# Editing a nanobody against the S4 domain of tyrosine–tRNA ligase

The target is the S4 RNA-binding domain of tyrosine–tRNA ligase from *Chlamydia muridarum*. Its site consists of strands and adjoining loops, where a patch of aromatic and aliphatic side chains lies beside a run of lysines.

Target sequence: KRWLDVVVQLGFCSSKGEARRLIQQRGLYVNQEPLIDEQSVLDGTYLCFDRYILLSQGKKKKQVIDLN

Starting nanobody (VHH) sequence: EVQLVESGGGLVQPGGSLRLSCAASGFTSDIYIMSWVRQAPGKGLEWIGRIITPWDPDYNPSLKSLVTISRDNSKNTLYLQMNSLRAEDTATYYCAKDRINGIVEEGSLDNLDYWGQGTTVTVSS

Predicted structure:
């Protein structure tokens, strides 16, 4: 599942257009690293403690994703 | 029950440094969200910074050069290092625990559901 789809499903972004623009602007962070490729996918390599991922929109807001 | 106990406050001269501790207990989470917050006499609450473990802390931009938040994973203890202290840094300093679910906005105190008793720092000649 692509990160741009994930952030919309979570309500972190309001639309895929917003999510795509945010990624293009290097404003979407996963585990405090900016996403570069808008085609990048959520997979197990992002998990902390096999369960958690941190999303950030710049310094404005953050959300912990709990995959269990 | 969640308990947060701050310590390390006291009297310090201008230009000095001080490290505050927050001993946390009563929760069993691999991750947690905690903030340092202060209240100067006669003033409102001022957010200092937040840590979402295991990720790096965020800071109030106006205080970022003066403070460092760190933790000791083995002791479930959060620290606030303060340097180059000034009289205006006189305040009661609190640690507080946020809930983990939902969106956390920079500087927000809205979701701080557990607070310590505070420790008082006085910066005076």
């Amino acid at each position: 599942k692509r990160w741009l789809d994930v952030v919309v499903q979570l309500g972190f972004c309001s639309s895929k257009g917003e999510a795509r623009r945010l990624i293009q602007q290097r404003g979407l962070y996963v585990n405090q690293e900016p996403l570069i490729d808008e085609q990048s996918v959520l997979d197990g390599t992002y998990l902390c403690f096999d369960r958690y991922i941190l999303l950030s929109q710049g310094k404005k807001k953050k959300q912990v994703i709990d995959l269990n | 029950e969640v308990q947060l106990v701050e310590s390390g406050g006291g009297l310090v001269q201008p230009g000095g440094s001080l490290r505050l501790s927050c001993a946390a207990s009563g929760f069993t989470s691999d991750i947690y969200i905690m903030s340092w917050v202060r209240q100067a006499p006669g003033k409102g609450l001022e957010w200092i910074g937040r840590i979402i473990t295991p990720w790096d802390p965020d800071y109030n931009p106006s205080l970022k050069s003066l403070v460092t938040i760190s933790r000791d994973n083995s002791k479930n203890t959060l620290y606030l290092q303060m340097n180059s202290l000034r009289a205006e840094d006189t305040a009661t300093y609190y640690c507080a625990k946020d809930r983990i679910n939902g969106i956390v906005e920079e500087g927000s105190l809205d979701n701080l559901d557990y607070w310590g008793q505070g420790t008082t720092v006085t910066v005076s000649s």

All structures and binding outcomes described here come from computational prediction, and none is measured. Residues are numbered sequentially along each chain, without an antibody numbering scheme.

In the starting complex, the binder's CDR1 and CDR2 loops cover the patch around target Phe49, Tyr52, Leu54 and Val64. CDR3 runs along target Lys59 to Val64, forming backbone hydrogen bonds with Lys60 and Lys62.

## Round 1: Ile31→Trp

Ile31→Trp in CDR1 is predicted to bind far worse than the starting design. The isoleucine rests against target Phe49, Tyr52 and Val64, whereas the tryptophan variant cannot be placed reliably. The indole is probably too bulky for this hydrophobic space.

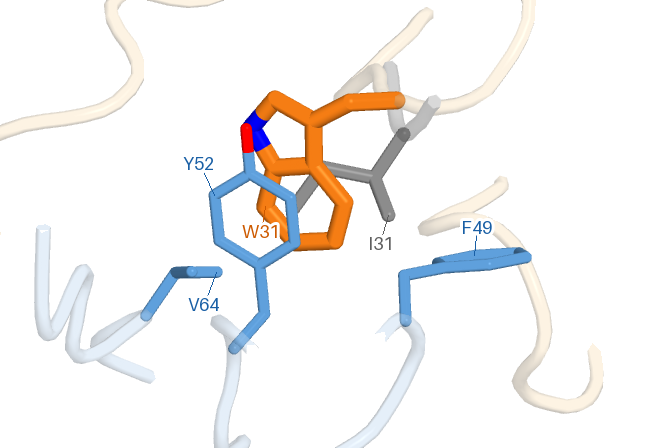
Ile31→Trp, with the old side chain in gray, the new one in orange, and target Phe49, Tyr52 and Val64 in blue. Throughout, dashed lines are the polar contacts of just the one model drawn; a bond that most other predictions lack is treated as absent in the text.

## Round 2: Asp56→Glu

The CDR2 edit Asp56→Glu is predicted to be neutral and is not kept. Both residues form a backbone hydrogen bond with target Gln32, so lengthening the acidic side chain appears to add nothing.

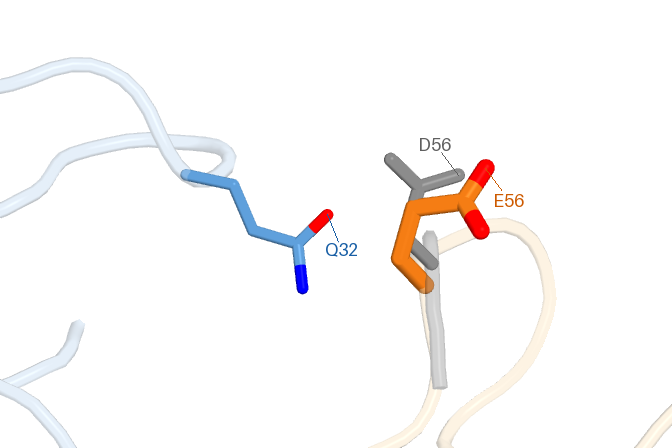
Asp56→Glu beside target Gln32.

## Round 3: Asp56→Ser

Asp56→Ser performs about as well as the starting design in silico, so aspartate stays. The backbone hydrogen bond to target Gln32 survives again, suggesting that it depends little on side-chain length or charge.

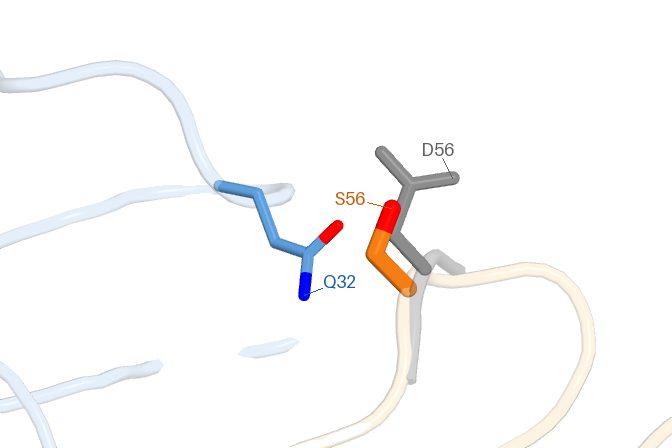
Asp56→Ser with target Gln32.

## Round 4: Pro54→Arg

Pro54→Arg in CDR2 is expected to hurt binding severely. Proline lies against target Phe49, and with arginine no dependable arrangement of the complex emerges. The compact ring may both shape the loop and suit the aromatic surface, roles that a flexible, charged side chain would fill poorly.

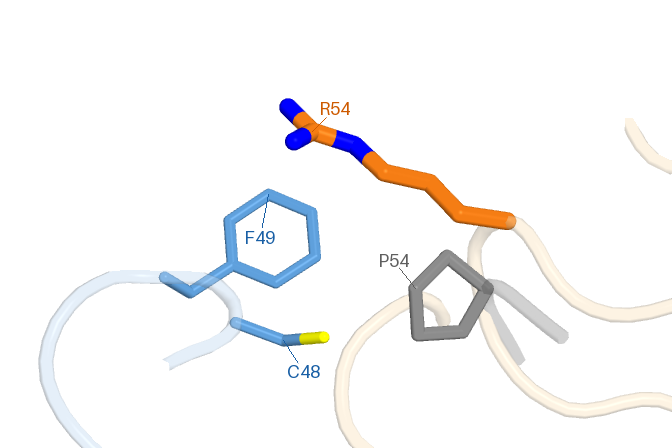
Pro54→Arg near target Cys48 and Phe49.

## Round 5: Gly102→Phe

With Gly102→Phe in CDR3, the binder underperforms the starting design in silico. Glycine only grazes target Lys62, Gln63 and Val64, yet the variant's position on the target becomes uncertain. Lost contacts hardly explain this; the loop may need glycine's small size or backbone freedom.

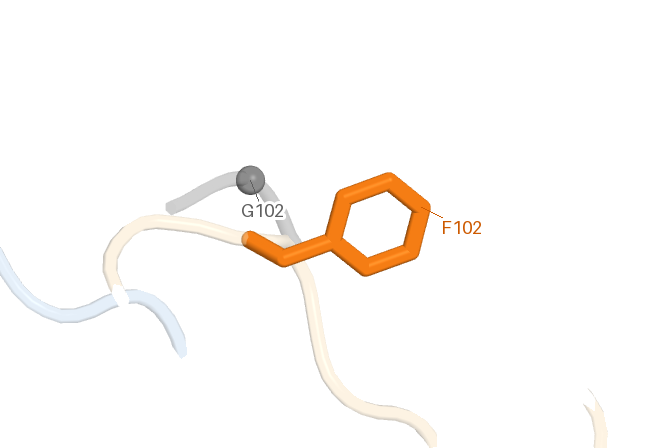
Gly102→Phe, with no target residue near enough to be drawn.

## Round 6: Asp30→Ser

Asp30→Ser in CDR1 is predicted to be strongly deleterious. Aspartate leans on target Phe49, while the serine variant has no well-defined binding mode. Serine may be too short to maintain contact with the ring.

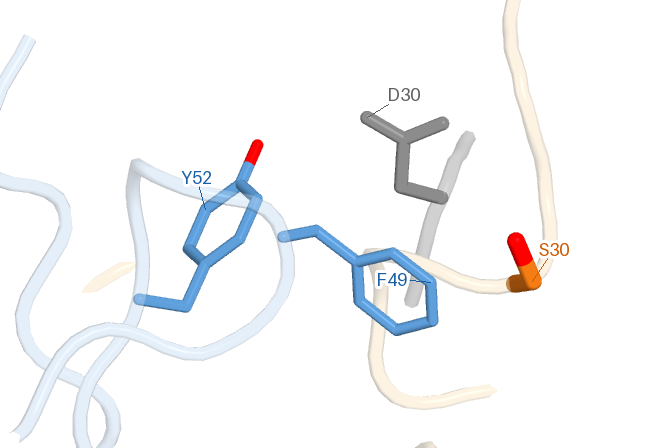
Asp30→Ser alongside target Phe49 and Tyr52.

## Round 7: Trp55→Ile + Ile103→Phe

The variant Trp55→Ile + Ile103→Phe is predicted to bind far worse than the starting design. In CDR2, Trp55 hydrogen-bonds to target Asn31 and spreads across Asn31, Gln32, Cys48, Tyr52, Ile53 and Leu54. In CDR3, Ile103 meets target Phe12, Lys61 and Gln63.

The edited complex cannot be modelled with confidence. Isoleucine may cover too little of the indole's footprint, or phenylalanine may crowd its neighbours, but the effects cannot be separated.

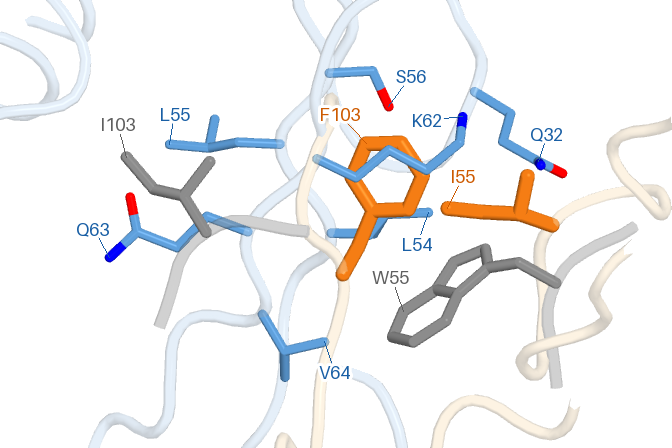
Trp55→Ile + Ile103→Phe overlaid on the earlier design's pose, with target Gln32, Leu54, Leu55, Ser56, Lys62, Gln63 and Val64.

## Round 8: Ile100→Thr

Ile100→Thr in CDR3 is expected to hurt binding. Isoleucine packs against target Val64, which threonine only brushes. Both side chains are β-branched, so the loss probably reflects threonine's shorter reach and greater polarity opposite a nonpolar partner.

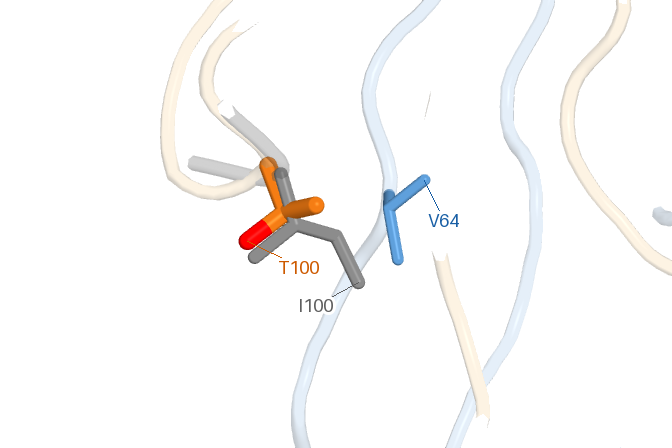
Ile100→Thr next to target Val64.

## Round 9: Ile31→Thr + Ile52→Val

In silico, Ile31→Thr + Ile52→Val underperforms the starting design by a wide margin. Binder Ile31 contacts target Phe49, Tyr52 and Val64, and binder Ile52, in CDR2, lies against target Lys62. The variant finds no convincing placement. A hydroxyl in the hydrophobic patch could be responsible, as could reduced packing on the lysine; neither edit is tested alone.

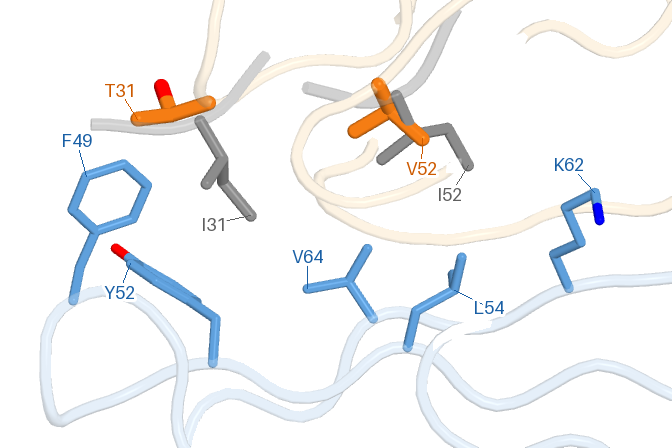
Ile31→Thr + Ile52→Val superposed on the earlier design's pose, with target Phe49, Tyr52, Leu54, Lys62 and Val64.

## Round 10: Trp55→Glu

Trp55→Glu is predicted to be highly deleterious. Tryptophan's broad contact, which includes target Cys48, Ile53 and Leu54, gives way to an uncertain complex. A smaller, charged side chain likely suits this largely nonpolar surface poorly. The result also fits the idea that losing the indole contributes to the outcome of round 7.

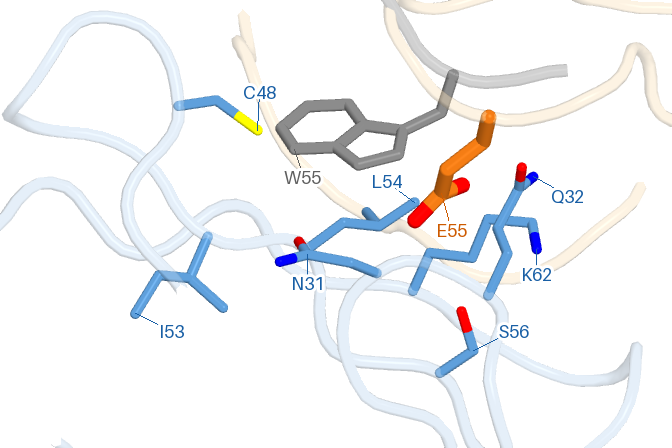
Trp55→Glu laid onto the earlier design's pose, with target Asn31, Gln32, Cys48, Ile53, Leu54, Ser56 and Lys62.

## Round 11: Asp30→Met

Asp30→Met is expected neither to help nor to hurt, and it is not adopted. Methionine rests on target Phe49 as aspartate does, which suggests that this contact needs no negative charge.

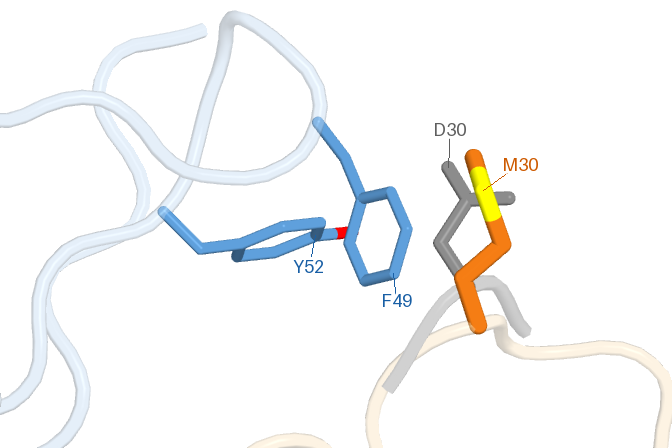
Asp30→Met near target Phe49 and Tyr52.

## Round 12: Asp30→Arg

Asp30→Arg is predicted to be neutral, leaving the starting sequence as the best design so far. Arginine preserves the contact with target Phe49. Acidic, nonpolar and basic residues all serve here while serine does not, so reach appears to matter more than charge.

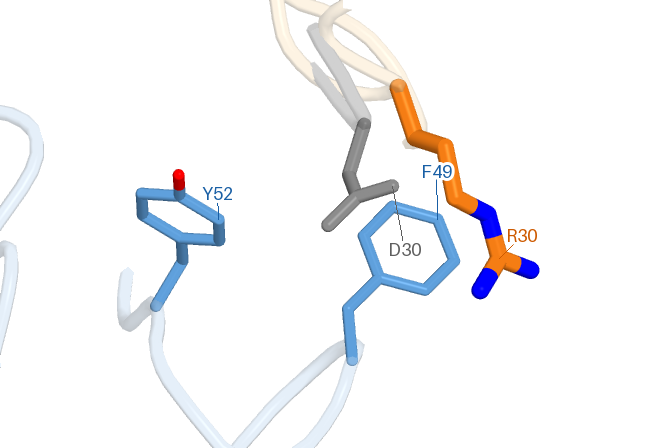
Asp30→Arg with target Phe49 and Tyr52.

## Round 13: Ile31→Val

Ile31→Val outperforms the starting design in silico and is carried forward. Valine retains isoleucine's contacts with target Phe49, Tyr52 and Val64, so the partners alone do not explain the gain. A slightly smaller nonpolar side chain may fit more comfortably. That reading agrees with the poor predictions for bulky tryptophan and, less directly, for the pair containing polar threonine.

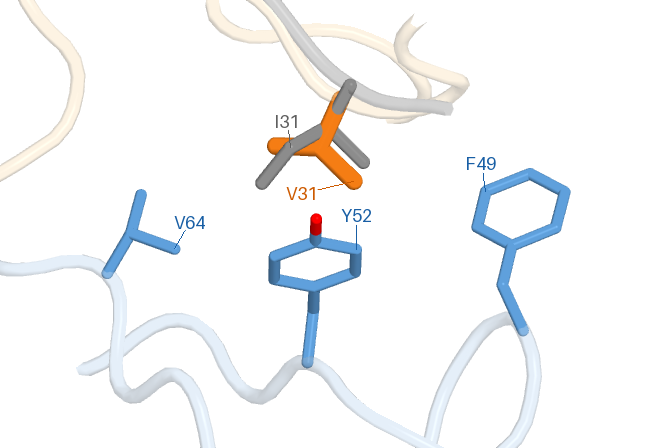
Ile31→Val among target Phe49, Tyr52 and Val64.

## Round 14: Asp30→Arg + Glu105→Tyr

Added to the Val31 design, Asp30→Arg + Glu105→Tyr is predicted to be beneficial, and both edits are kept. Binder position 30 stays against target Phe49. In CDR3, Glu105 makes only marginal contact with target Lys60 and Lys61, whereas tyrosine packs against Lys61.

An aromatic ring can lie along the hydrocarbon stem of a lysine, which may be worth more than a loosely placed opposite charge. Tyrosine is the likelier contributor because Asp30→Arg alone is neutral in round 12, although that comparison lacks Val31.

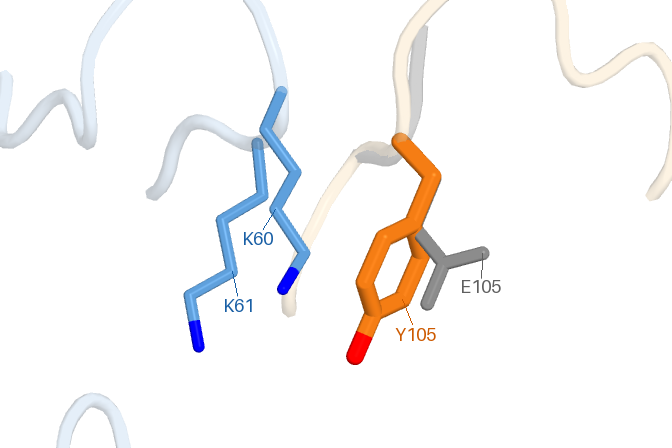
Glu105→Tyr beside target Lys60 and Lys61.

## Round 15: Leu112→Ile

With Leu112→Ile in CDR3, the binder is predicted to bind better than the best design so far, and the edit joins Arg30, Val31 and Tyr105. Neither leucine nor isoleucine touches the target consistently, but binder Ile52 gains a contact with target Leu54. The effect is presumably indirect, perhaps a small shift in how the loops sit.

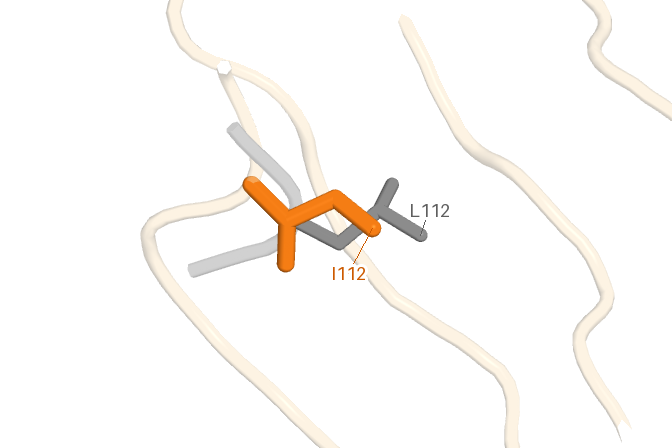
Leu112→Ile, with no target residue close enough to appear.

## Round 16: Arg30→Glu + Ile100→Arg

Arg30→Glu + Ile100→Arg greatly underperforms the best design so far in silico, and neither edit is retained. Beforehand, binder Arg30 contacts target Phe49 and binder Ile100 contacts target Val64; afterwards, the binding geometry is unresolved. Placing a charge against the valine is the more plausible cause, since position 30 accepts aspartate and position 100 responds poorly even to threonine. The pair does not isolate either edit, however.

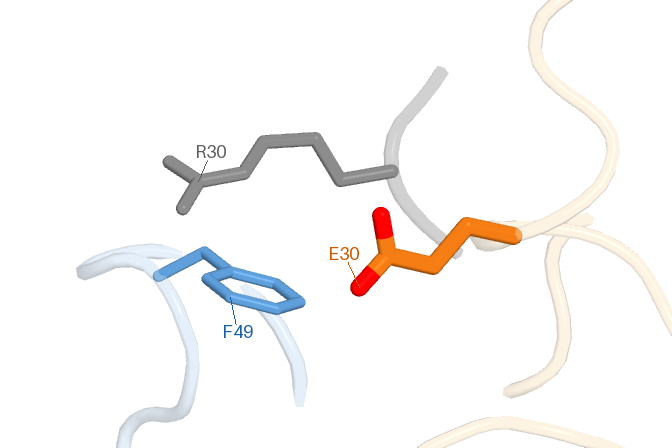
Arg30→Glu overlaid on the earlier design's pose, with target Phe49.

## The resulting design

The best design overall comes from round 15 and carries Asp30→Arg + Ile31→Val + Glu105→Tyr + Leu112→Ile. It is predicted to bind far better than the starting design, and its interface is modelled with confidence.

Final sequence: EVQLVESGGGLVQPGGSLRLSCAASGFTSRVYIMSWVRQAPGKGLEWIGRIITPWDPDYNPSLKSLVTISRDNSKNTLYLQMNSLRAEDTATYYCAKDRINGIVYEGSLDNIDYWGQGTTVTVSS

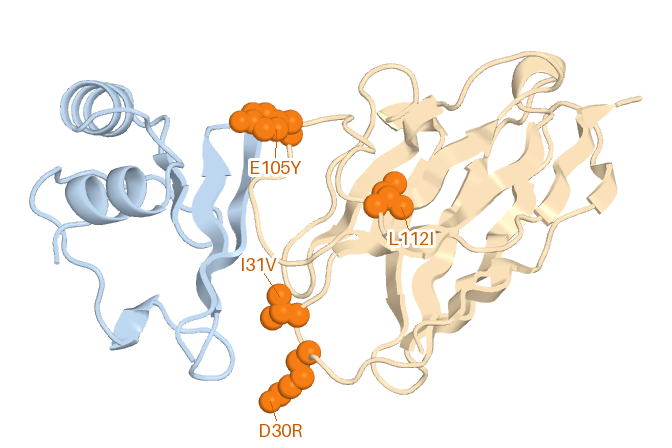
The whole final complex, with the target in pale blue, the binder in pale orange, and side chains that differ from the start as orange spheres.

## What this target wants from a binder

The predictions favor closely fitted nonpolar packing on the hydrophobic patch. Binder position 31 does best with a compact valine against target Phe49, Tyr52 and Val64. Binder Pro54 is preferred on target Phe49, the broad ring of binder Trp55 across target Cys48, Ile53 and Leu54, and binder Ile100 on target Val64. Position 30 appears to need enough length to reach target Phe49, with either charge tolerated.

Along the lysine run, the final model pairs the backbones of binder Val104 and Glu106 with target Lys62 and Lys60, respectively. Binder Asp58 forms salt bridges with target Lys59 and Lys62, and binder Ile52 and Ile103 add packing, although none of these residues is tested individually. The favored design also places binder Tyr105 against target Lys61 and has isoleucine at binder position 112, outside the direct interface. Binder position 56 is permissive, accepting aspartate, glutamate or serine.

The predictions disfavor large aromatics at binder positions 31 and 102, serine at 30, arginine at 54, loss of the indole at 55, and polar replacements at 100.